Scientist: The target is the phosphotyrosine protein phosphatase I domain-containing protein from Elstera cyanobacteriorum.

Target sequence: MGGTQDNRIKVLFFSAGNAVRSILAEAILNRIAPSRFRAFSAGSVPTFCLDPHALGLLRDLGYPTAHLRSKSWTEFLGDGAPRMDLVVNLGSFLPLHPLPGAPLVVEWQIPAPARCALSFITEAHAVYGQLEDRITQLAVQPLRALLQIDETRAA

Starting minibinder: MSPNERIRRRILAVIAEHRSLIAGDEEALRRARERGASPAEIRKIENRIAFHRLMIEIRERANARLDNGGYEEPPEEDYAKYRRIRQ

Structure prediction before any mutation:
Amino acid sequence: MGGTQDNRIKVLFFSAGNAVRSILAEAILNRIAPSRFRAFSAGSVPTFCLDPHALGLLRDLGYPTAHLRSKSWTEFLGDGAPRMDLVVNLGSFLPLHPLPGAPLVVEWQIPAPARCALSFITEAHAVYGQLEDRITQLAVQPLRALLQIDETRAA
Amino acid sequence: MSPNERIRRRILAVIAEHRSLIAGDEEALRRARERGASPAEIRKIENRIAFHRLMIEIRERANARLDNGGYEEPPEEDYAKYRRIRQ
Repeated sequence: MGGTQDNRIKVLFFSAGNAVRSILAEAILNRIAPSRFRAFSAGSVPTFCLDPHALGLLRDLGYPTAHLRSKSWTEFLGDGAPRMDLVVNLGSFLPLHPLPGAPLVVEWQIPAPARCALSFITEAHAVYGQLEDRITQLAVQPLRALLQIDETRAA
Repeated sequence: MSPNERIRRRILAVIAEHRSLIAGDEEALRRARERGASPAEIRKIENRIAFHRLMIEIRERANARLDNGGYEEPPEEDYAKYRRIRQ
């Protein structure tokens, strides 16, 4: 018995490497709506190494970063893993293997920033802005009804 | 252990996880064929296997390049393969 009363909507953000896009998305959602959402991230082909410029951007904007990690989507298959209500694919290889709980899947086409040093910071800020805009719209929707989530499911 | 050796071990672990999932899907495919499942159900299982094989292929290339500067975004060819598998 876990003993938790976590009624937050659990959202898993996917990107290929889980080093930039999905890391930014996880951080953004957990900051703007922490009482309603718990965000996670994973990669279909994770780097296992966070991008230093993405971390720098988050730190400059005041986000906590110590808990962020590049990880495989397969970590979410285990019995102890949190079950997701929503999966957001940011233009990666969405797993064709079923995820527990049959989460709703949405596709957001957010291009990865180019790895060229001359333009990367500008592109990372543009990606951040796109994600912030989309995630702000997500956070104001009455998603519990759309996802058919019981308000008191953890009884 | 060096950072690259740590990353290499994680890549190999993920490859092993995909191989285990393939084994499960291959058993599911055998059972579906034995009970005369529809072509659509058979294709769905086959596509899961193909997905895992593509992920292994991508991870093996990443492992081979690890000492040469680490991660690169998968090329468009990999995304094209994925889209064909999804269909």

All structures and binding effects here are computed, and none has been tested experimentally.

Is binding predicted to improve with the binder changes I to F at position 11, H to I at 18 and E to F at 73?

Colleague: No, it is a large predicted regression. In the first helix, F11 still rests on target F48, but I18 gives up the histidine's contact with target W73. In the binder's loop, F73 lies against target R115, and the salt bridge to target R21 is gone. Losing that charge pair may contribute.

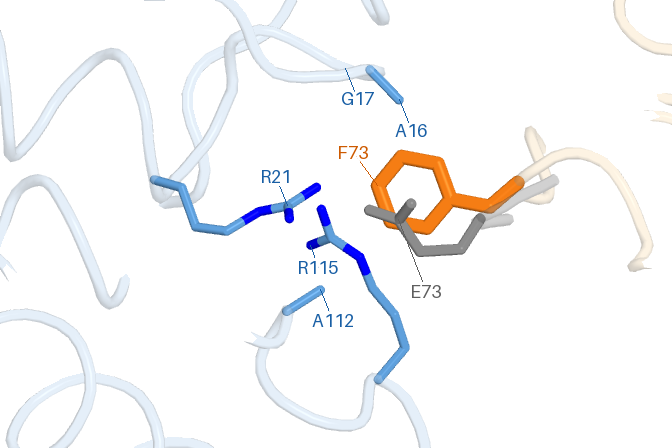
E to F at 73 near target R21 and R115, with the old side chain gray, the new one orange and target residues blue. Here and below, any dashes link polar atoms that lie close in one sampled model; only those that persist from model to model count as bonds in the text.

Scientist: How would you classify R to I at 10, F to Y at 51 and Y to F at 82?

Colleague: Strongly affinity-reducing in the prediction, with no reliable pose. Originally R10 lies on target F48, and F51, in the second helix, covers target F93 to L96. Y82, in the third helix, hydrogen-bonds to the backbone of target L94, which phenylalanine's side chain cannot do.

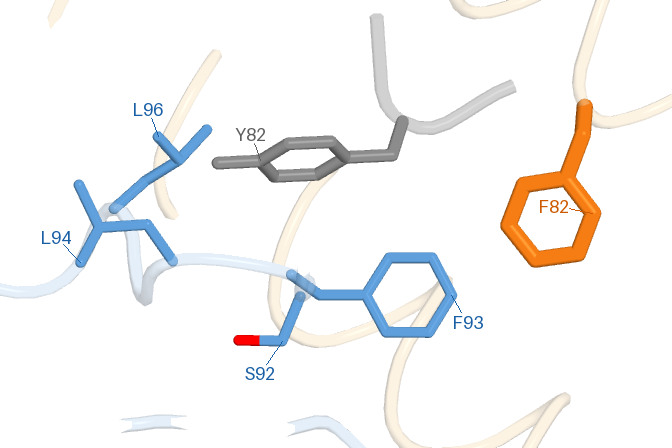
Y to F at 82, overlaid on the earlier pose near target F93 and L94.

Scientist: Is predicted binding enhanced by L to F at 21, R to E at 59 and E to L at 73?

Colleague: No, it is sharply diminished, and the binder's placement is uncertain. L21 normally meets target L77, while R59 hydrogen-bonds to the backbone of target V45 and P46. Glutamate cannot donate those bonds, and leucine cannot form a salt bridge with target R21, so either could be costly.

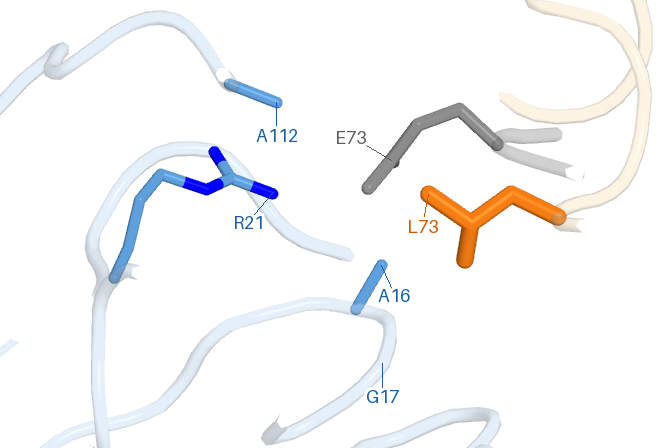
E to L at 73, overlaid on the earlier pose near target R21.

Scientist: Do V to G at 14, E to K at 17 and F to Y at 51 represent an improvement?

Colleague: No, modelled binding is neither better nor worse. G14 loses a faint contact with target F48 and S72, and K17 loses the hydrogen bond to target T74. The pose shifts, and Y51 hydrogen-bonds to target S72, W73 and the S44 backbone, while the first helix loses packing on target F48. Gains and losses may cancel.

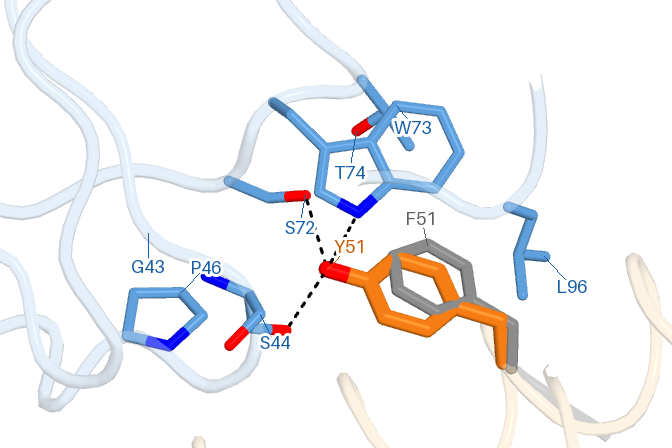
F to Y at 51 near target S44, S72 and W73, with the old binder overlaid on the new pose.

Scientist: Where do M to R at 55, Y to F at 71 and Y to W at 82 fall?

Colleague: They are predicted to reduce affinity greatly, and the binder docks differently. M55 lay on target F93, whereas R55 pairs with target D85. Loop residue 71 moves from target G17 and T47 to L96, and W82 keeps target F93 but loses L94. A charge may be unwelcome against that phenylalanine.

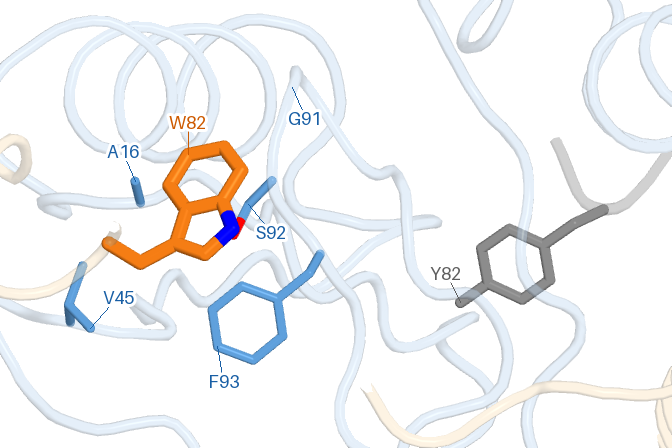
Y to W at 82 near target F93, with the old binder overlaid on the new pose.

Scientist: Is binding enhanced by I to M at 7, I to L at 58 and E to D at 73?

Colleague: No, predicted binding drops steeply, with no dependable pose. I7 normally contacts target F48, and I58, in the second helix, sits against target V45 and F93. The changes preserve hydrophobicity and charge, so shape or reach may matter, though the culprit is unclear.

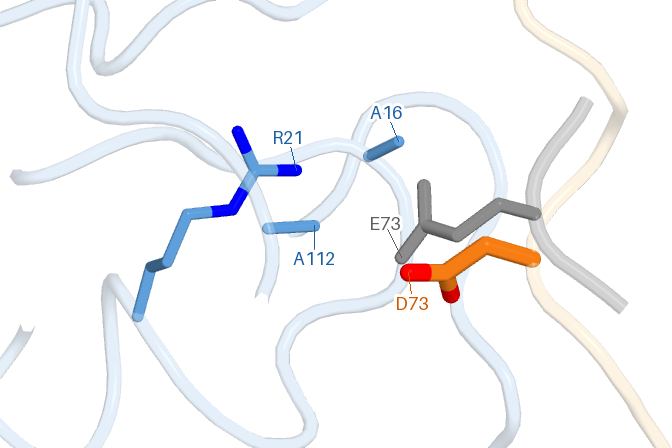
E to D at 73, overlaid on the earlier pose near target R21.

Scientist: Is there an improvement from I to F at 7, I to L at 58 and Y to I at 82?

Colleague: No, a large regression is predicted, again without a trustworthy pose. Position 7 gains bulk beside target F48, and isoleucine at 82 has neither a ring for target F93 nor a donor for the L94 backbone. Leucine at 58 recurs, making it a suspect too.

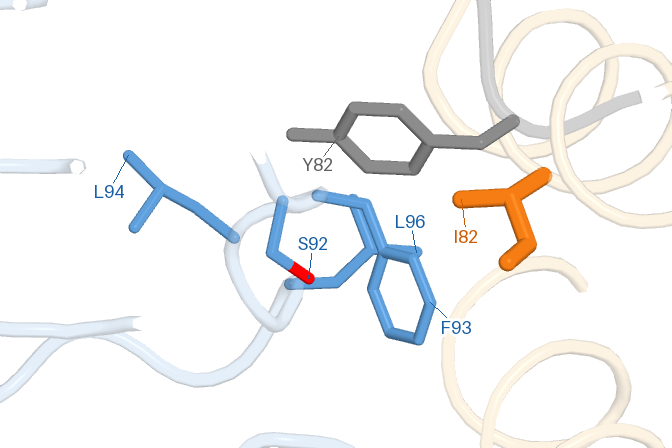
Y to I at 82 near target F93 and L94.

Scientist: How do you class R to F at 10, E to Q at 17 and E to F at 73?

Colleague: As strongly affinity-reducing, by prediction, and the binder finds no convincing placement. Glutamine could in principle still hydrogen-bond to target T74. The phenylalanines are bigger departures, replacing a flexible chain on target F48 and the acidic partner of target R21.

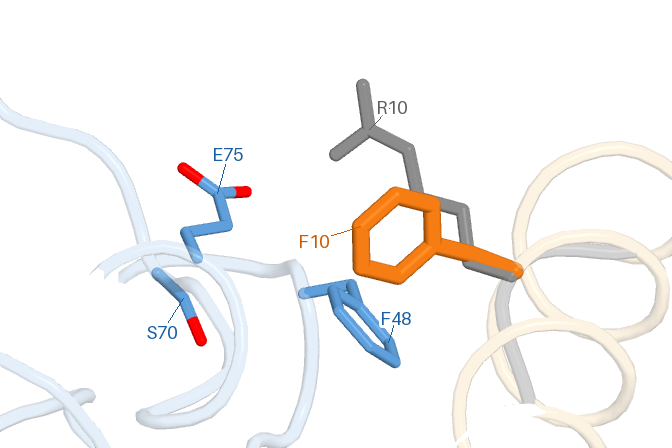
R to F at 10, overlaid on the earlier pose near target F48.

Scientist: Do V to I at 14, I to A at 58 and I to T at 85 enhance binding?

Colleague: No, computed binding is greatly diminished, and the pose is unresolved. V14 only grazes target F48 and S72, as I85 in the third helix does target L96. Alanine at 58 removes most of a side chain that meets target V45 and F93, plausibly leaving a gap.

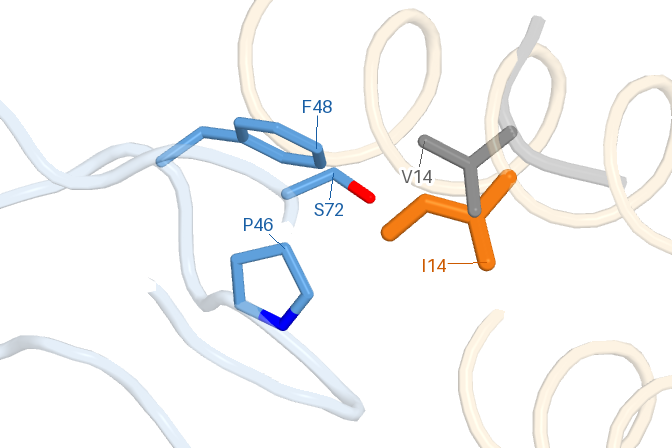
V to I at 14, overlaid on the earlier pose near target F48 and S72.

Scientist: Do F to Y at 51, R to Q at 59 and A to R at 62 bring an improvement?

Colleague: Yes, a predicted improvement, and this becomes the working design. All three sit in the second helix. Y51 keeps the packing on target F93 to L96, adds W73, and hydrogen-bonds to the F93 backbone. Q59 stays on target V45 without arginine's hydrogen bonds, but R62 bonds to the backbone of target P46 and T47, where alanine made no lasting contact. Donors seem to suit these loop backbones, though no change can be credited alone.

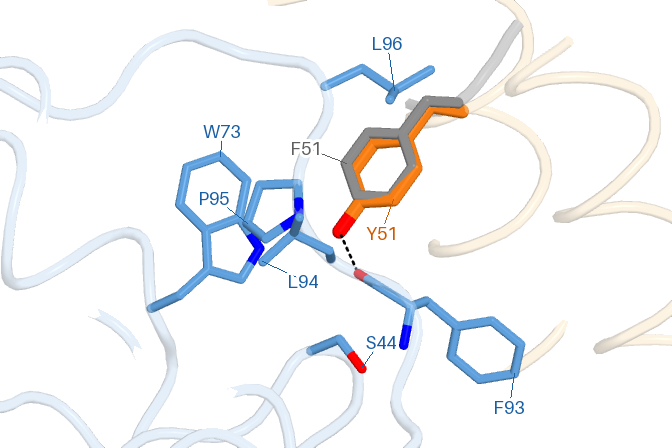
F to Y at 51 near target W73 and F93 to L96.

Scientist: Starting from there, how would you classify Y to V at 51, P to M at 74 and I to R at 85?

Colleague: Predicted to be heavily affinity-reducing, with no credible pose. Valine is probably too small to span target W73 and F93 to L96, and it has no hydroxyl. The binder also loses a rigid loop proline resting on target F93 and gains a charge near target L96.

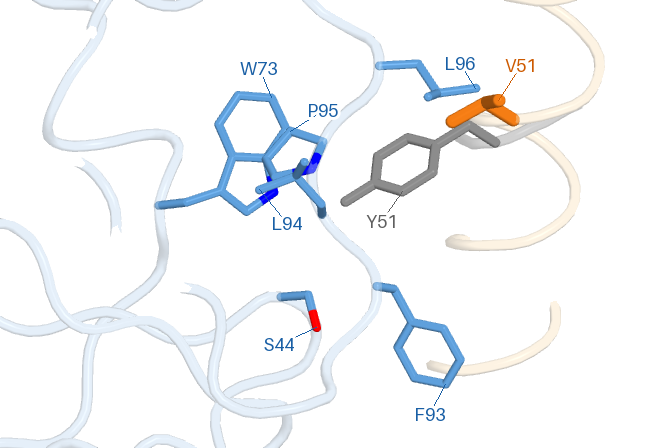
Y to V at 51, overlaid on the earlier pose near target W73 and F93 to L96.

Scientist: Is binding enhanced by R to Y at 10, E to Y at 17 and I to S at 85?

Colleague: No, it is predicted to fall a long way, and the placement is unreliable. Rings replace the side chains meeting target F48 and T74, and serine removes hydrophobic bulk near target L96. I85 might support the binder's own fold, but its slight target contact explains little.

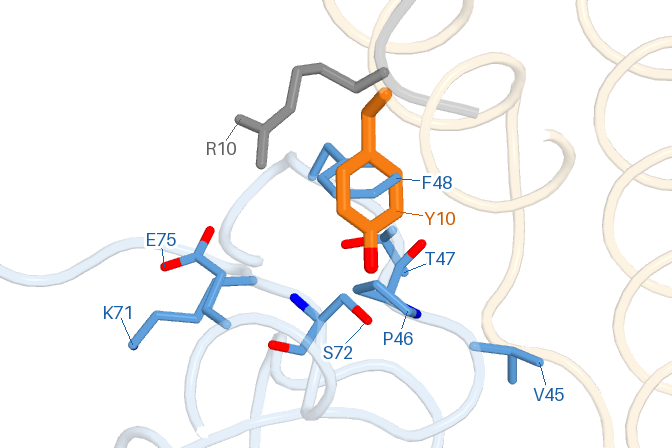
R to Y at 10, overlaid on the earlier pose near target F48.

Scientist: Are L to F at 21, R to L at 48 and I to F at 58 an improvement?

Colleague: No, a large modelled regression. L21 only brushes target T74 and H97 in the working design, while F21 packs against L77 and H97. In the second helix, L48 keeps target L96 but loses H97, and F58 keeps target V45 but loses F93. That last loss fits the idea that isoleucine's shape matters at 58.

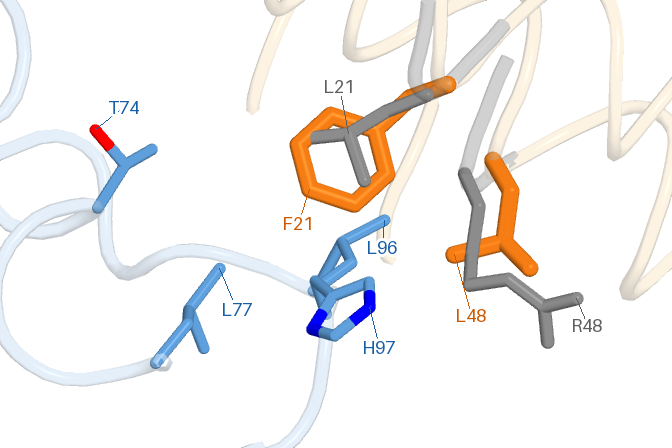
L to F at 21 and R to L at 48 near target L77, L96 and H97.

Scientist: What class do E to Y at 17, R to E at 62 and E to D at 73 belong in?

Colleague: Neutral, as predicted. Y17 packs against target T74 instead of hydrogen-bonding, and E62 loses arginine's backbone bonds, just skimming target T47. D73 retains the salt bridge to target R21 and adds A112, while binder Y71 gains a bond to the target G17 backbone. The shorter acid can apparently serve. The working design stays.

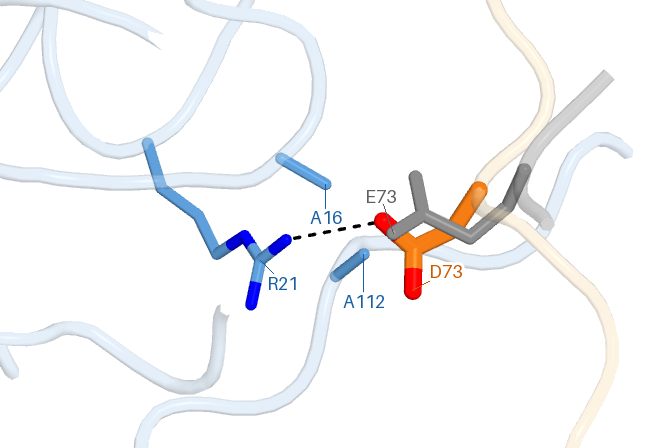
E to D at 73 near target R21 and A112.

Scientist: Is binding enhanced by R to K at 10, N to R at 47 and G to A at 70?

Colleague: Yes, predicted binding is enhanced, and this is the new working design. K10 still lies on target F48, R47 in the second helix still only grazes target L96, and loop residue 70 still has no persistent contact. Elsewhere, binder M55 gains target V45, E73 gains target A112, and R62 switches a backbone bond from target T47 to V45. Alanine might stiffen the loop, but the changed residues' contacts don't explain the gain.

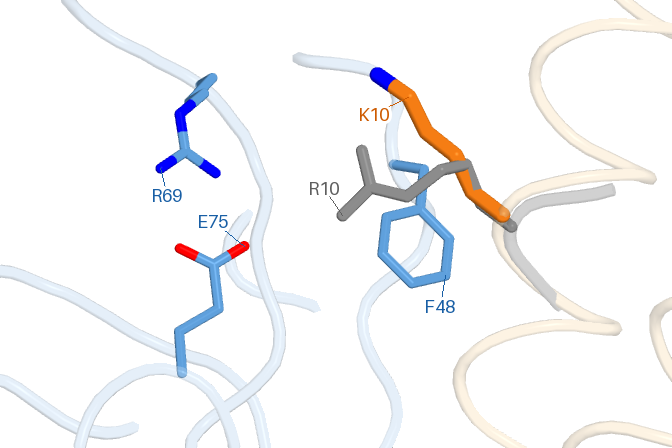
R to K at 10 near target F48.

Scientist: Do R to M at 47, E to V at 73 and D to K at 78 improve on that?

Colleague: No, the prediction is a large regression with a different pose. V73 loses target R21 and A112. D78, in the third helix, lay against target F93, whereas K78 pairs with target E132, and M47 moves from near target L96 to L147. Removing two acids may favor this other placement.

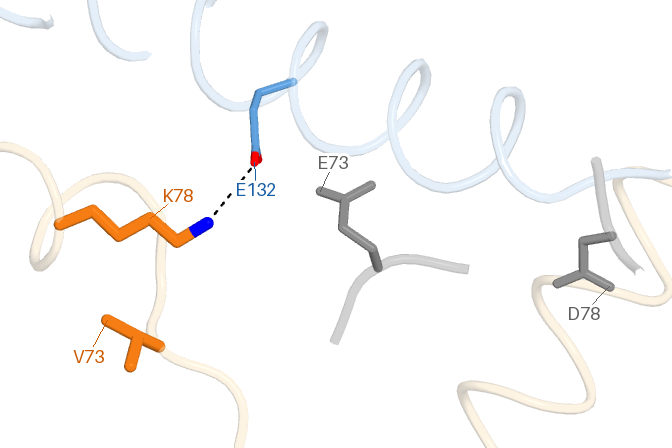
E to V at 73 and D to K at 78, with target E132 and the old binder overlaid on the new pose.

Scientist: How would you classify K to E at 10, E to I at 17 and G to P at 24?

Colleague: Neutral in the prediction, so they are not kept. Within the first helix, E10 still lies on target F48, suggesting that a flexible chain matters more there than the sign of its charge. I17 replaces the hydrogen bond to target T74 with packing, and position 24 makes no regular contact either way.

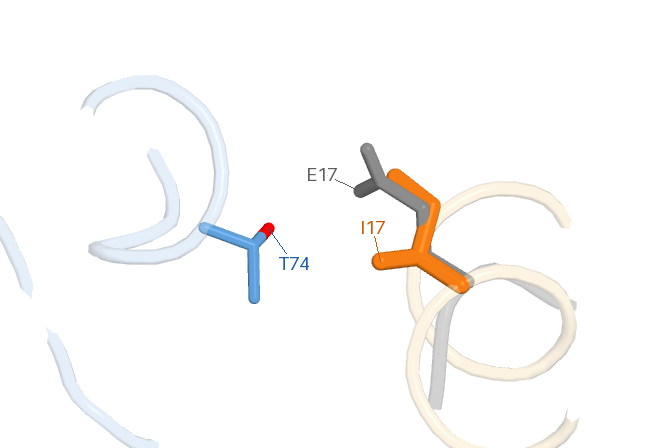
E to I at 17 beside target T74.

Scientist: Is binding enhanced by Y to F at 51, P to F at 74 and Y to W at 82?

Colleague: No, predicted binding is essentially unaltered. F51 keeps target W73, P95 and L96 but loses F93 and L94, while F74 adds target V45 to the proline's A16 and F93. W82 preserves both tyrosine's packing and the bond to the target L94 backbone, presumably through its ring NH. The working design stands.

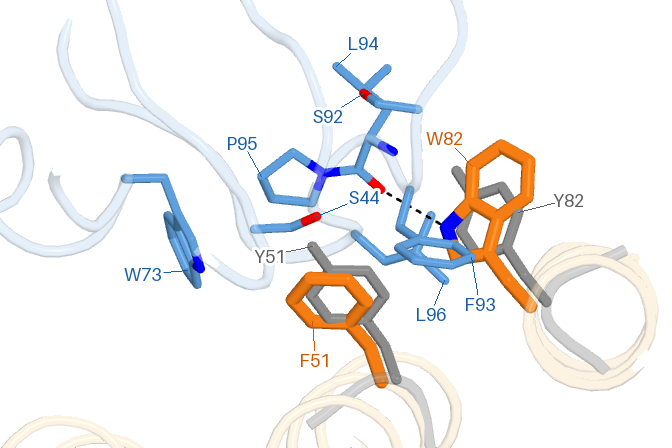
Y to F at 51 and Y to W at 82 near target W73 and F93 to L96.

Scientist: Which design is best overall?

Colleague: The one carrying K10, R47, Y51, Q59, R62 and A70. It is predicted to bind better than the start, with a confidently modelled interface.

Its sequence is: MSPNERIRRKILAVIAEHRSLIAGDEEALRRARERGASPAEIRKIERRIAYHRLMIEIQERRNARLDNGAYEEPPEEDYAKYRRIRQ

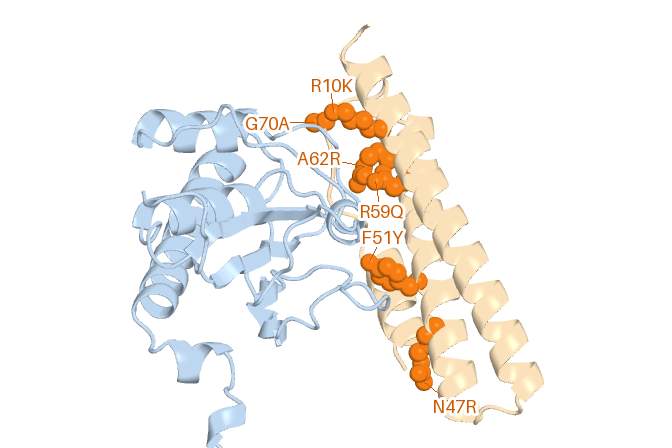
The whole complex, with the target pale blue, the binder pale orange and side chains that differ from the start as orange spheres.

Scientist: What does this target want from a binder?

Colleague: The predictions favor hydrophobic cover for target F93 to L96 and V45. That means an aromatic at binder position 51, methionine at 55, isoleucine at 58, and a ring with a hydrogen-bond donor at 82. They favor an acid at 73 for target R21. Q59 and R62 bond to the backbone around target P46 in the best design, though arginine at 62 is not indispensable. Against target F48, binder I11 and V14 pack alongside a flexible charged residue at 10, while 17, facing target T74, accepts varied chemistry.

They disfavor hydrophobic replacements at 10 or 73, phenylalanine at 21, a small residue at 51, and replacing I58 or I85. Since every change came with others, each of these preferences is an inference.